# Side-chain swaps in a nanobody against a DUF4375 protein

The target was a DUF4375 domain-containing protein from a Paenibacillus species.

Target sequence: MELTLNKRKHLLLDYINMNLPSEARAIFEQHVQNDQAAIQVYWQWKGLTLEAYMLMINGIHPVSDAGYSLGKRWDSFVRYATKEKQEMREAYRISYEEKEHWPEEDRFLTEYCEHFIEEAHRHFLESEAEGA

Starting nanobody, numbered sequentially along the chain: DVQLVESGGGLVQPGGSLRLSCAASGDYYDLIRSGWYRQAPGKQRELVATIDDDGSTNYADSVKGRFTISRDNAKNTVYLQMNSLRPEDTAVYYCNAILRKIPGFFRLYWGQGTLVTVSS

The predicted pose of the binder on its target:
Amino acid sequence: MELTLNKRKHLLLDYINMNLPSEARAIFEQHVQNDQAAIQVYWQWKGLTLEAYMLMINGIHPVSDAGYSLGKRWDSFVRYATKEKQEMREAYRISYEEKEHWPEEDRFLTEYCEHFIEEAHRHFLESEAEGA
Amino acid sequence: DVQLVESGGGLVQPGGSLRLSCAASGDYYDLIRSGWYRQAPGKQRELVATIDDDGSTNYADSVKGRFTISRDNAKNTVYLQMNSLRPEDTAVYYCNAILRKIPGFFRLYWGQGTLVTVSS
Repeated sequence: MELTLNKRKHLLLDYINMNLPSEARAIFEQHVQNDQAAIQVYWQWKGLTLEAYMLMINGIHPVSDAGYSLGKRWDSFVRYATKEKQEMREAYRISYEEKEHWPEEDRFLTEYCEHFIEEAHRHFLESEAEGA
Repeated sequence: DVQLVESGGGLVQPGGSLRLSCAASGDYYDLIRSGWYRQAPGKQRELVATIDDDGSTNYADSVKGRFTISRDNAKNTVYLQMNSLRPEDTAVYYCNAILRKIPGFFRLYWGQGTLVTVSS
């Protein structure tokens, strides 16, 4: 189990690194502390995006309790992934602009779910602003 | 990064007017929603007015007909026009904004607040 997970970890790191434009990769290397942190960012993104996909196919509206929960976790995820630094946000923007070169599954999930995720995130933030 | 800076607060007599400004500076794609909130001493912060990216507005009942929220997208500024001010409008006024920072990510920002005192 441990050896299999370590082998799959290596493949995932290669996948992540190969799909980054060199300018974005240089920035990520400065700010991402280790391989585990990079893998955690990818899996959190994948889990949240698959959750969005499942909500969409089940007809759940992003302005809902489930959308609020997704939006809250999405907010925490992006703050974690960007380190709340402008140059990290720029690196993610550069990567996003090259998404047609991503593996097909990840590009599809991003394109298919992004409006739902944005609406869910907006719902959380609007609720946060009013309840604060 | 992004900063929200409120201005326009001060001392005004009852029945007077003030215009608050909330200027956003920094890098972002667009403003999704902005609002004004206020907190009087010893009270909870309360909503005053909001304005969305489609121009829709919402007001607290206590300010309807007296306050108007608006925005100037060219100047990245949101305004609160406050007319017919009353002593109970005395508070620290805070603006906030939900801004799109990158595709897929909005962020909520708050200003530091500006004091409005309505007193003889």

Every structure and effect described here came from computational prediction, not measurement.

## CDR1, CDR3 and the target helices

The first step made p.Tyr29Thr + p.Phe106Arg in the starting nanobody, and the variant was predicted to be a much weaker binder. Binder Tyr29 had rested against target Arg93, and binder Phe106 against target Glu118, His121, Arg122 and Leu125. The variant could not be placed reliably, so there were no new contacts to inspect. A positive charge beside target Arg122 and Leu125 was a plausible problem, though either swap could have contributed.

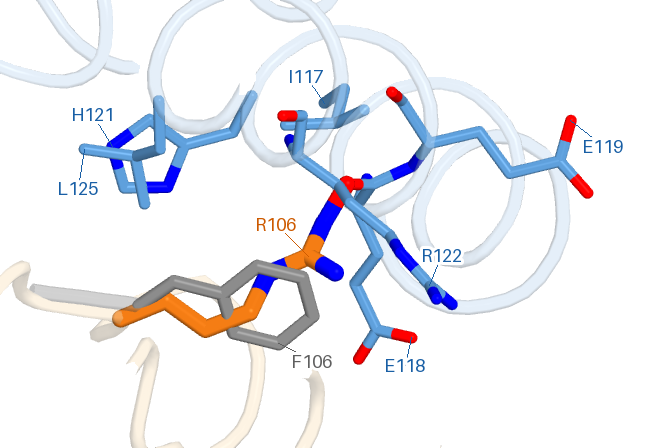
The p.Phe106Arg site, with the old side chain gray, the new one orange and target residues, including Glu118, His121, Arg122 and Leu125, blue. Dashes in these pictures mark polar contacts in a single prediction; the text goes by what most predictions agree on, which may be fewer bonds.

Given p.Asp27Ile + p.Arg33Tyr + p.Ile102Trp + p.Leu108Val, the next variant was expected to bind far less well than the starting design. No dependable binding mode emerged. Binder Ile102 had touched target Arg89, binder Leu108 had met target Glu128 and Ala129, and binder Arg33 had paired with target Glu130. With several contacts altered together, the cause stayed open.

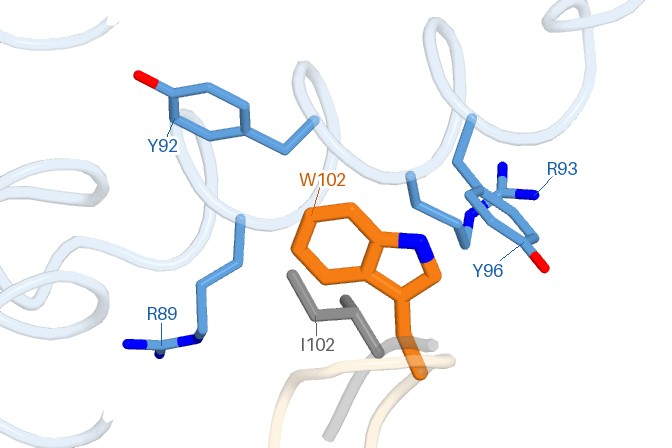
The p.Ile102Trp swap beside target Arg89, Tyr92, Arg93 and Tyr96.

With p.Ile98Val + p.Phe105Met, the modelled interaction suffered badly. Binder Ile98 had sat against target Leu125 and Glu126, and binder Phe105 against target Val78. Both replacements were hydrophobic, yet the complex became uncertain, suggesting that shape mattered at one or both sites.

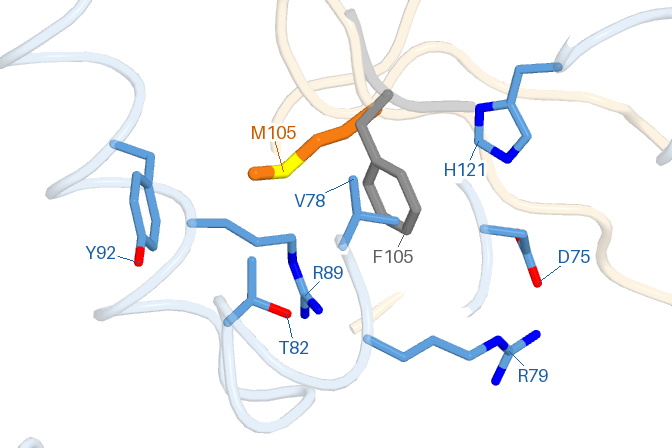
The p.Phe105Met swap among target Val78, Thr82, Arg89 and Tyr92.

On its own, p.Arg33Tyr was predicted to perform on par with the starting design, which stayed in place. The tyrosine kept the contact with target Glu126 and replaced the salt bridge to target Glu130 with packing and a hydrogen bond, apparently an even trade.

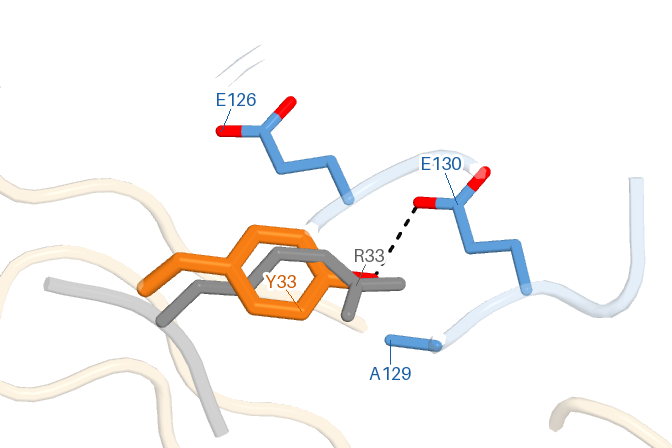
The p.Arg33Tyr swap near target Glu126, Ala129 and Glu130.

The p.Asp53Tyr + p.Phe106Trp variant, also built from the start, was computed to be much the weaker binder. Its position on the target was unresolved. It removed the charge that binder Asp53 had paired with target Arg122 and enlarged the ring facing that same arginine, and either change could have hurt.

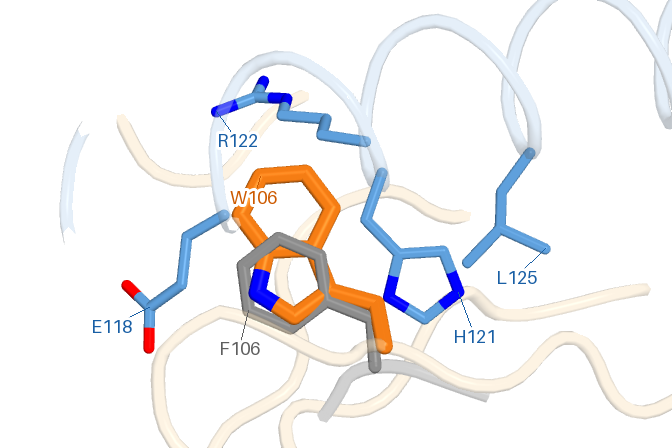
The p.Phe106Trp swap, laid onto the earlier design's pose, with target Glu118, His121, Arg122 and Leu125.

## Around target Arg89 and Ala129

Given p.Arg33Tyr + p.Lys101Leu + p.Ile102Gln + p.Arg107Glu, the variant was expected to surpass the start in binding, and it became the best design so far. Binder Lys101 and Arg107 had both held positive charges near target Arg89. Leucine kept the packing there without the charge, while glutamate formed a salt bridge to that arginine, replacing the old one to target Glu84. Binder Gln102 hydrogen-bonded to the backbone of target Arg93, and binder Tyr33 to target Glu130. Relief of repulsion was a reasonable explanation, although the gain belonged to the four swaps together.

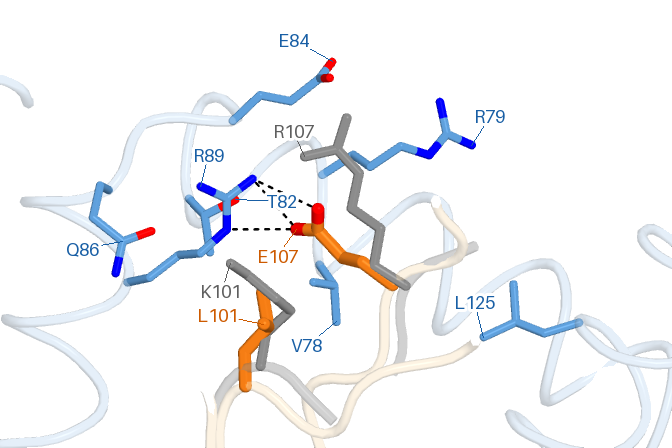
The p.Arg107Glu and p.Lys101Leu swaps with target Arg79, Glu84, Gln86 and Arg89.

Adding p.Asp27Gln + p.Asp53Gln + p.Asn96Trp + p.Tyr109Trp left the predicted interaction essentially unaffected, and the swaps were not kept. Binder position 53 lost its salt bridge to target Arg122, while binder Trp96 settled against target Ala129. The other two new residues only grazed the target. Gains and losses may have cancelled.

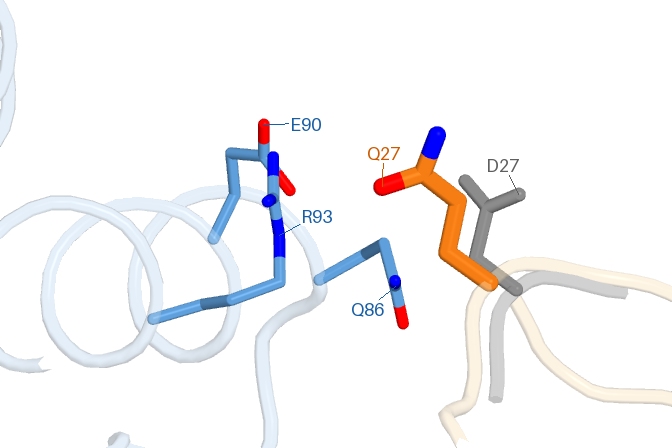
The p.Asp27Gln swap near target Gln86, Glu90 and Arg93.

The p.Asp53Glu + p.Arg100Ser + p.Phe106Tyr + p.Leu108Tyr variant performed far worse in prediction than the best design so far. It yielded no trustworthy complex. Serine could not reproduce the salt bridge from binder Arg100 to target Glu118, and both tyrosines brought extra bulk and a hydroxyl to nonpolar positions, leaving several possible causes.

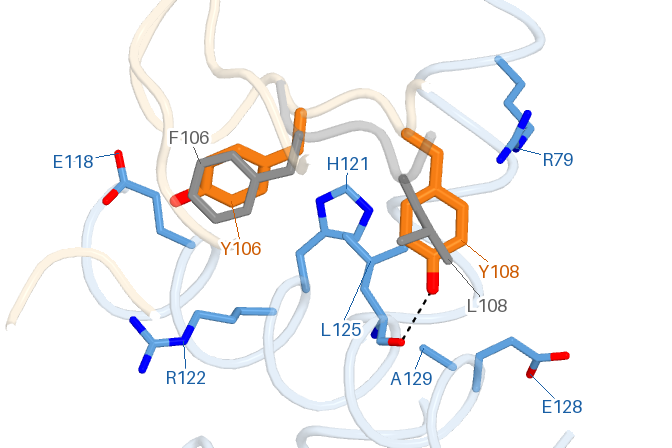
The p.Phe106Tyr and p.Leu108Tyr swaps along target His121, Arg122, Leu125, Glu128 and Ala129.

The next step built p.Leu101Asp + p.Leu108Arg from the best design so far, giving a much weaker predicted binder. The two leucines had leaned on target Arg89 and Ala129, respectively. Although aspartate might seem a natural partner for arginine, the variant found no convincing placement. Charged groups are costly to strip of water, which may have mattered at either site.

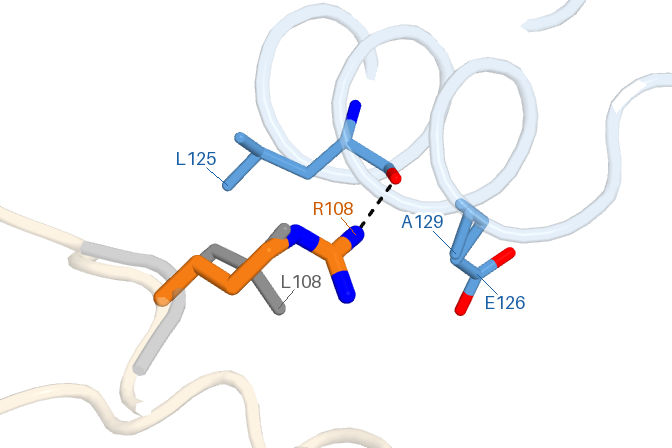
The p.Leu108Arg swap beside target Leu125, Glu126 and Ala129.

With p.Tyr29Arg + p.Ile32Leu + p.Asn96Gln + p.Leu108Pro, binding was expected to fall far short of the best design so far. The new contacts could not be assigned. Proline may have distorted the backbone where binder Leu108 had met target Ala129, and binder Arg29 may have been repelled by target Arg93.

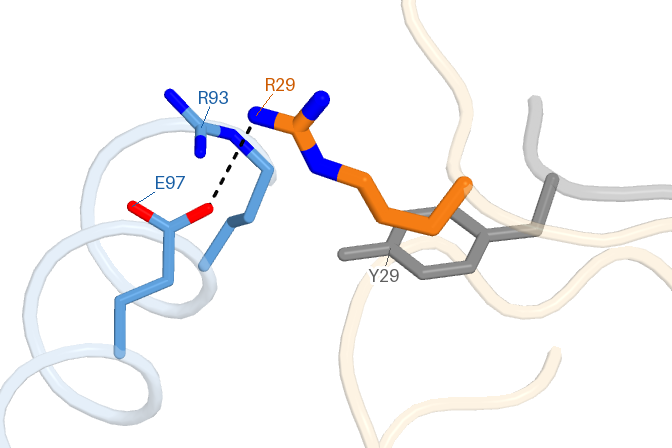
The p.Tyr29Arg swap near target Arg93 and Glu97.

## CDR3 between target Arg122 and Gln86

The modelled interaction of the p.Ile32Thr + p.Tyr33His + p.Phe106His + p.Glu107Gln variant suffered. Each position gave something up. Binder Thr32 lacked the backbone hydrogen bond to target Arg122, binder His33 the hydrogen bond to target Glu130, and binder Gln107 the salt bridge to target Arg89. The more polar binder His106 no longer lay against target His121 or Leu125.

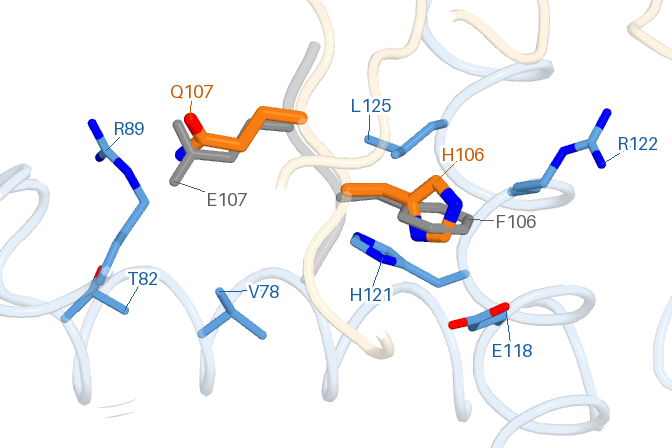
The p.Phe106His and p.Glu107Gln swaps with target Arg89, Glu118, His121, Arg122 and Leu125.

The single swap p.Phe106Leu was predicted to perform far better than the best design so far, and it was carried forward. Leucine retained target Arg122 and Leu125 while releasing target Glu118 and His121. Elsewhere, the backbone of binder Leu101 gained a hydrogen bond to target Gln86, and contacts with target Trp74, Arg93 and Tyr96 fell away. A compact nonpolar side chain may have fitted the helix more comfortably, but the contacts alone did not explain so large a gain.

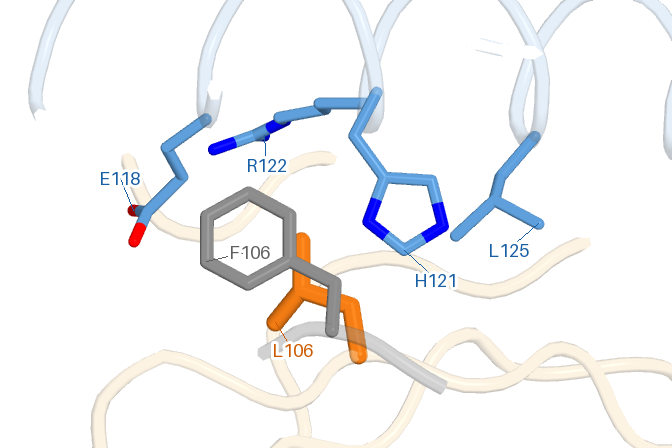
The p.Phe106Leu swap facing target Glu118, His121, Arg122 and Leu125.

Built from that new design, the p.Leu101Val variant was the weaker predicted binder. Valine still touched target Arg89, but its backbone hydrogen bond to target Gln86 disappeared, as did the packing of binder Asp27 there. A shorter side chain, branched next to the backbone, may have changed how the loop sat.

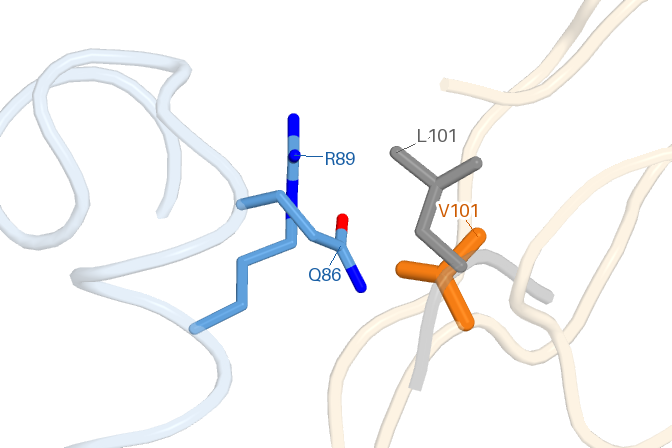
The p.Leu101Val swap beside target Gln86 and Arg89.

Given p.Ile98Pro + p.Arg100Asn + p.Leu101Ile + p.Gln102Met, the variant was expected to bind far less well than the best design so far. It had no reliable docked arrangement. These CDR3 positions had engaged target Arg89, Glu118, Leu125 and Glu126, so lost packing, a missing salt bridge and proline's backbone restriction were all candidates.

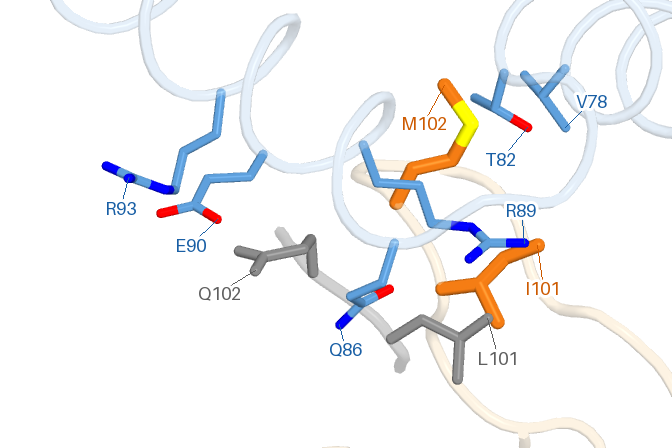
The p.Gln102Met and p.Leu101Ile swaps, laid onto the earlier design's pose, near target Gln86, Arg89 and Arg93.

## The target Glu126 patch and the CDR3 tip

With p.Ile32Glu + p.Tyr33Val + p.Pro103Trp + p.Leu108Met, the computed interaction suffered heavily. Binder Trp103 added packing against target Arg93 and Tyr96, and binder Met108 reached target Leu125. However, binder Val33 lost the hydrogen bond to target Glu130. Binder Glu32 paired with target Arg122 but sat near the like charge of target Glu118, while binder Asp52 and Asp53 lost their bridges to that arginine. The new contacts apparently did not make up for the disrupted polar network.

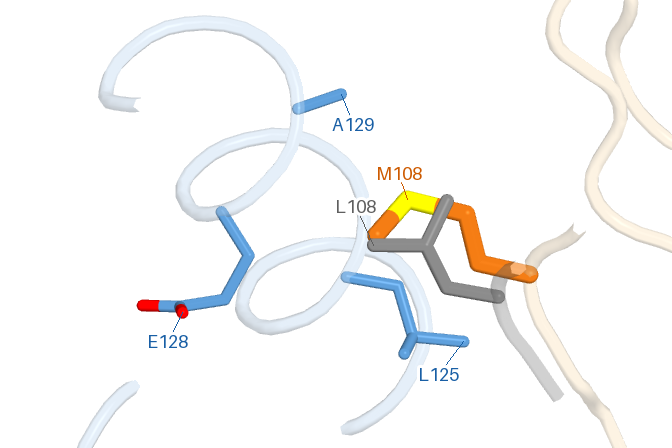
The p.Leu108Met swap against target Leu125, Glu128 and Ala129.

The p.Ile32Trp + p.Ile98His variant was predicted to perform far worse than the best design so far. Where it would sit was unclear. Tryptophan may have crowded the spot where the backbone of binder Ile32 had bonded to target Arg122, and polar histidine may have suited target Leu125 poorly.

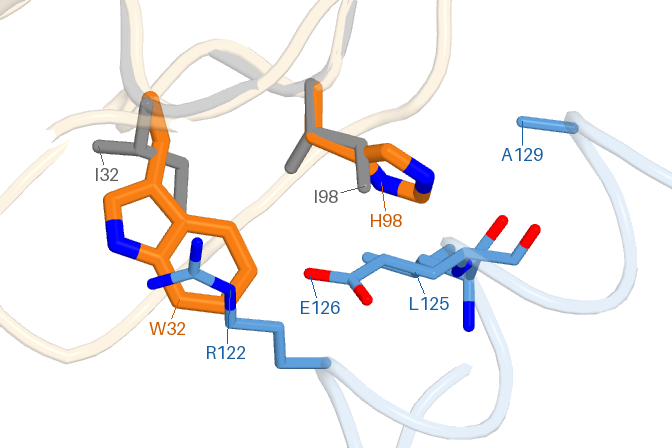
The p.Ile98His and p.Ile32Trp swaps, laid onto the earlier design's pose, with target Arg122, Leu125, Glu126 and Ala129.

The p.Tyr28Phe + p.Gly104Leu variant was built from the best design so far and replaced it as the stronger predicted binder. Binder Gly104 had no longer held a consistent contact. Leucine nestled against target Trp74, Glu114 and Ile117, and its backbone hydrogen-bonded to target Trp74 and Glu118. Binder Pro103 regained target Tyr96, although binder Glu107 lost its salt bridge and binder Leu101 its hydrogen bond. Binder position 28 had no lasting contact before or after, so covering a largely hydrophobic patch with leucine was the likelier explanation, though neither swap was tested alone.

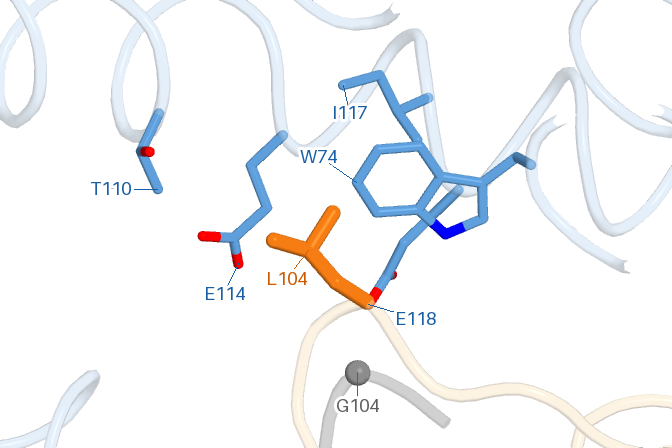
The p.Gly104Leu swap among target Trp74, Thr110, Glu114, Ile117 and Glu118.

Given p.Ile98Met, binding was expected to fall far short of the best design so far. Methionine kept target Leu125 but lost target Glu126. Binder Tyr33 also lost its hydrogen bond to target Glu130, and binder Tyr37 its hold on target Ala129. New contacts around target Gln86, Arg89 and Arg93 did not compensate, suggesting that isoleucine's shape helped seat the neighbouring tyrosines.

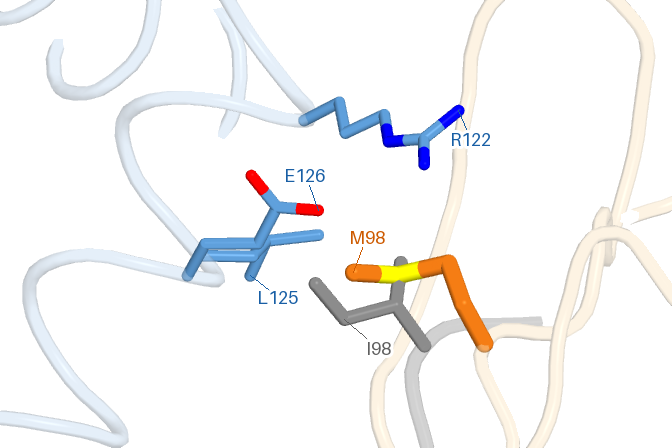
The p.Ile98Met swap beside target Arg122, Leu125 and Glu126.

## The whole interface

The best design overall carried p.Tyr28Phe + p.Arg33Tyr + p.Lys101Leu + p.Ile102Gln + p.Gly104Leu + p.Phe106Leu + p.Arg107Glu. It was predicted to bind far better than the start, with a confidently modelled interface.

Final sequence: DVQLVESGGGLVQPGGSLRLSCAASGDFYDLIYSGWYRQAPGKQRELVATIDDDGSTNYADSVKGRFTISRDNAKNTVYLQMNSLRPEDTAVYYCNAILRLQPLFLELYWGQGTLVTVSS

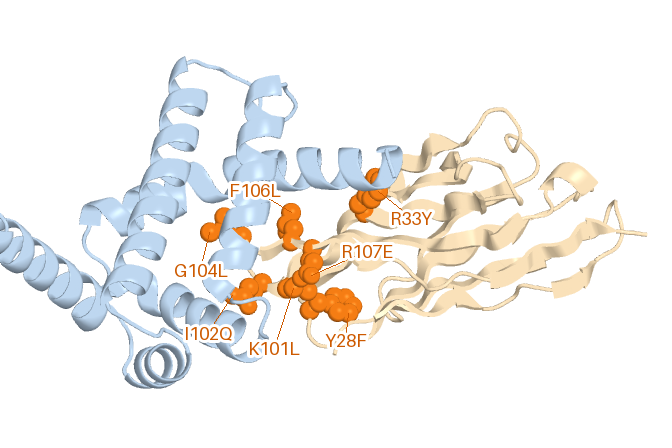
The whole final complex, with the target pale blue, the binder pale orange and side chains that differ from the start as orange spheres.

The predictions favored a CDR3 with well-fitted aliphatic side chains. Single swaps gave the clearest evidence, preferring leucine to phenylalanine at binder position 106, by target Arg122; isoleucine to methionine at 98, by target Leu125 and Glu126; and leucine to valine at 101, by target Arg89. Binder Leu104, facing target Trp74 and Ile117, was favored as part of a pair. Binder Pro103, Phe105 and Leu108 supplied further nonpolar packing, though none was varied alone.

Around that core, the favored design matched the target's polar groups. Binder Asp52 and Asp53 paired with target Arg122, binder Arg100 with target Glu118, and binder Tyr33 and Tyr37 hydrogen-bonded to target Glu130 and the backbone of target Ala129. Near target Arg89, the preferred combination had glutamine at binder position 102 and no positive charge at 101 or 107.

The predictions disfavored every variant that replaced binder Ile98 or Leu108, or put a bulkier or more polar residue at binder position 106. Most of those variants carried several swaps, so these are cautions and not rules for individual residues.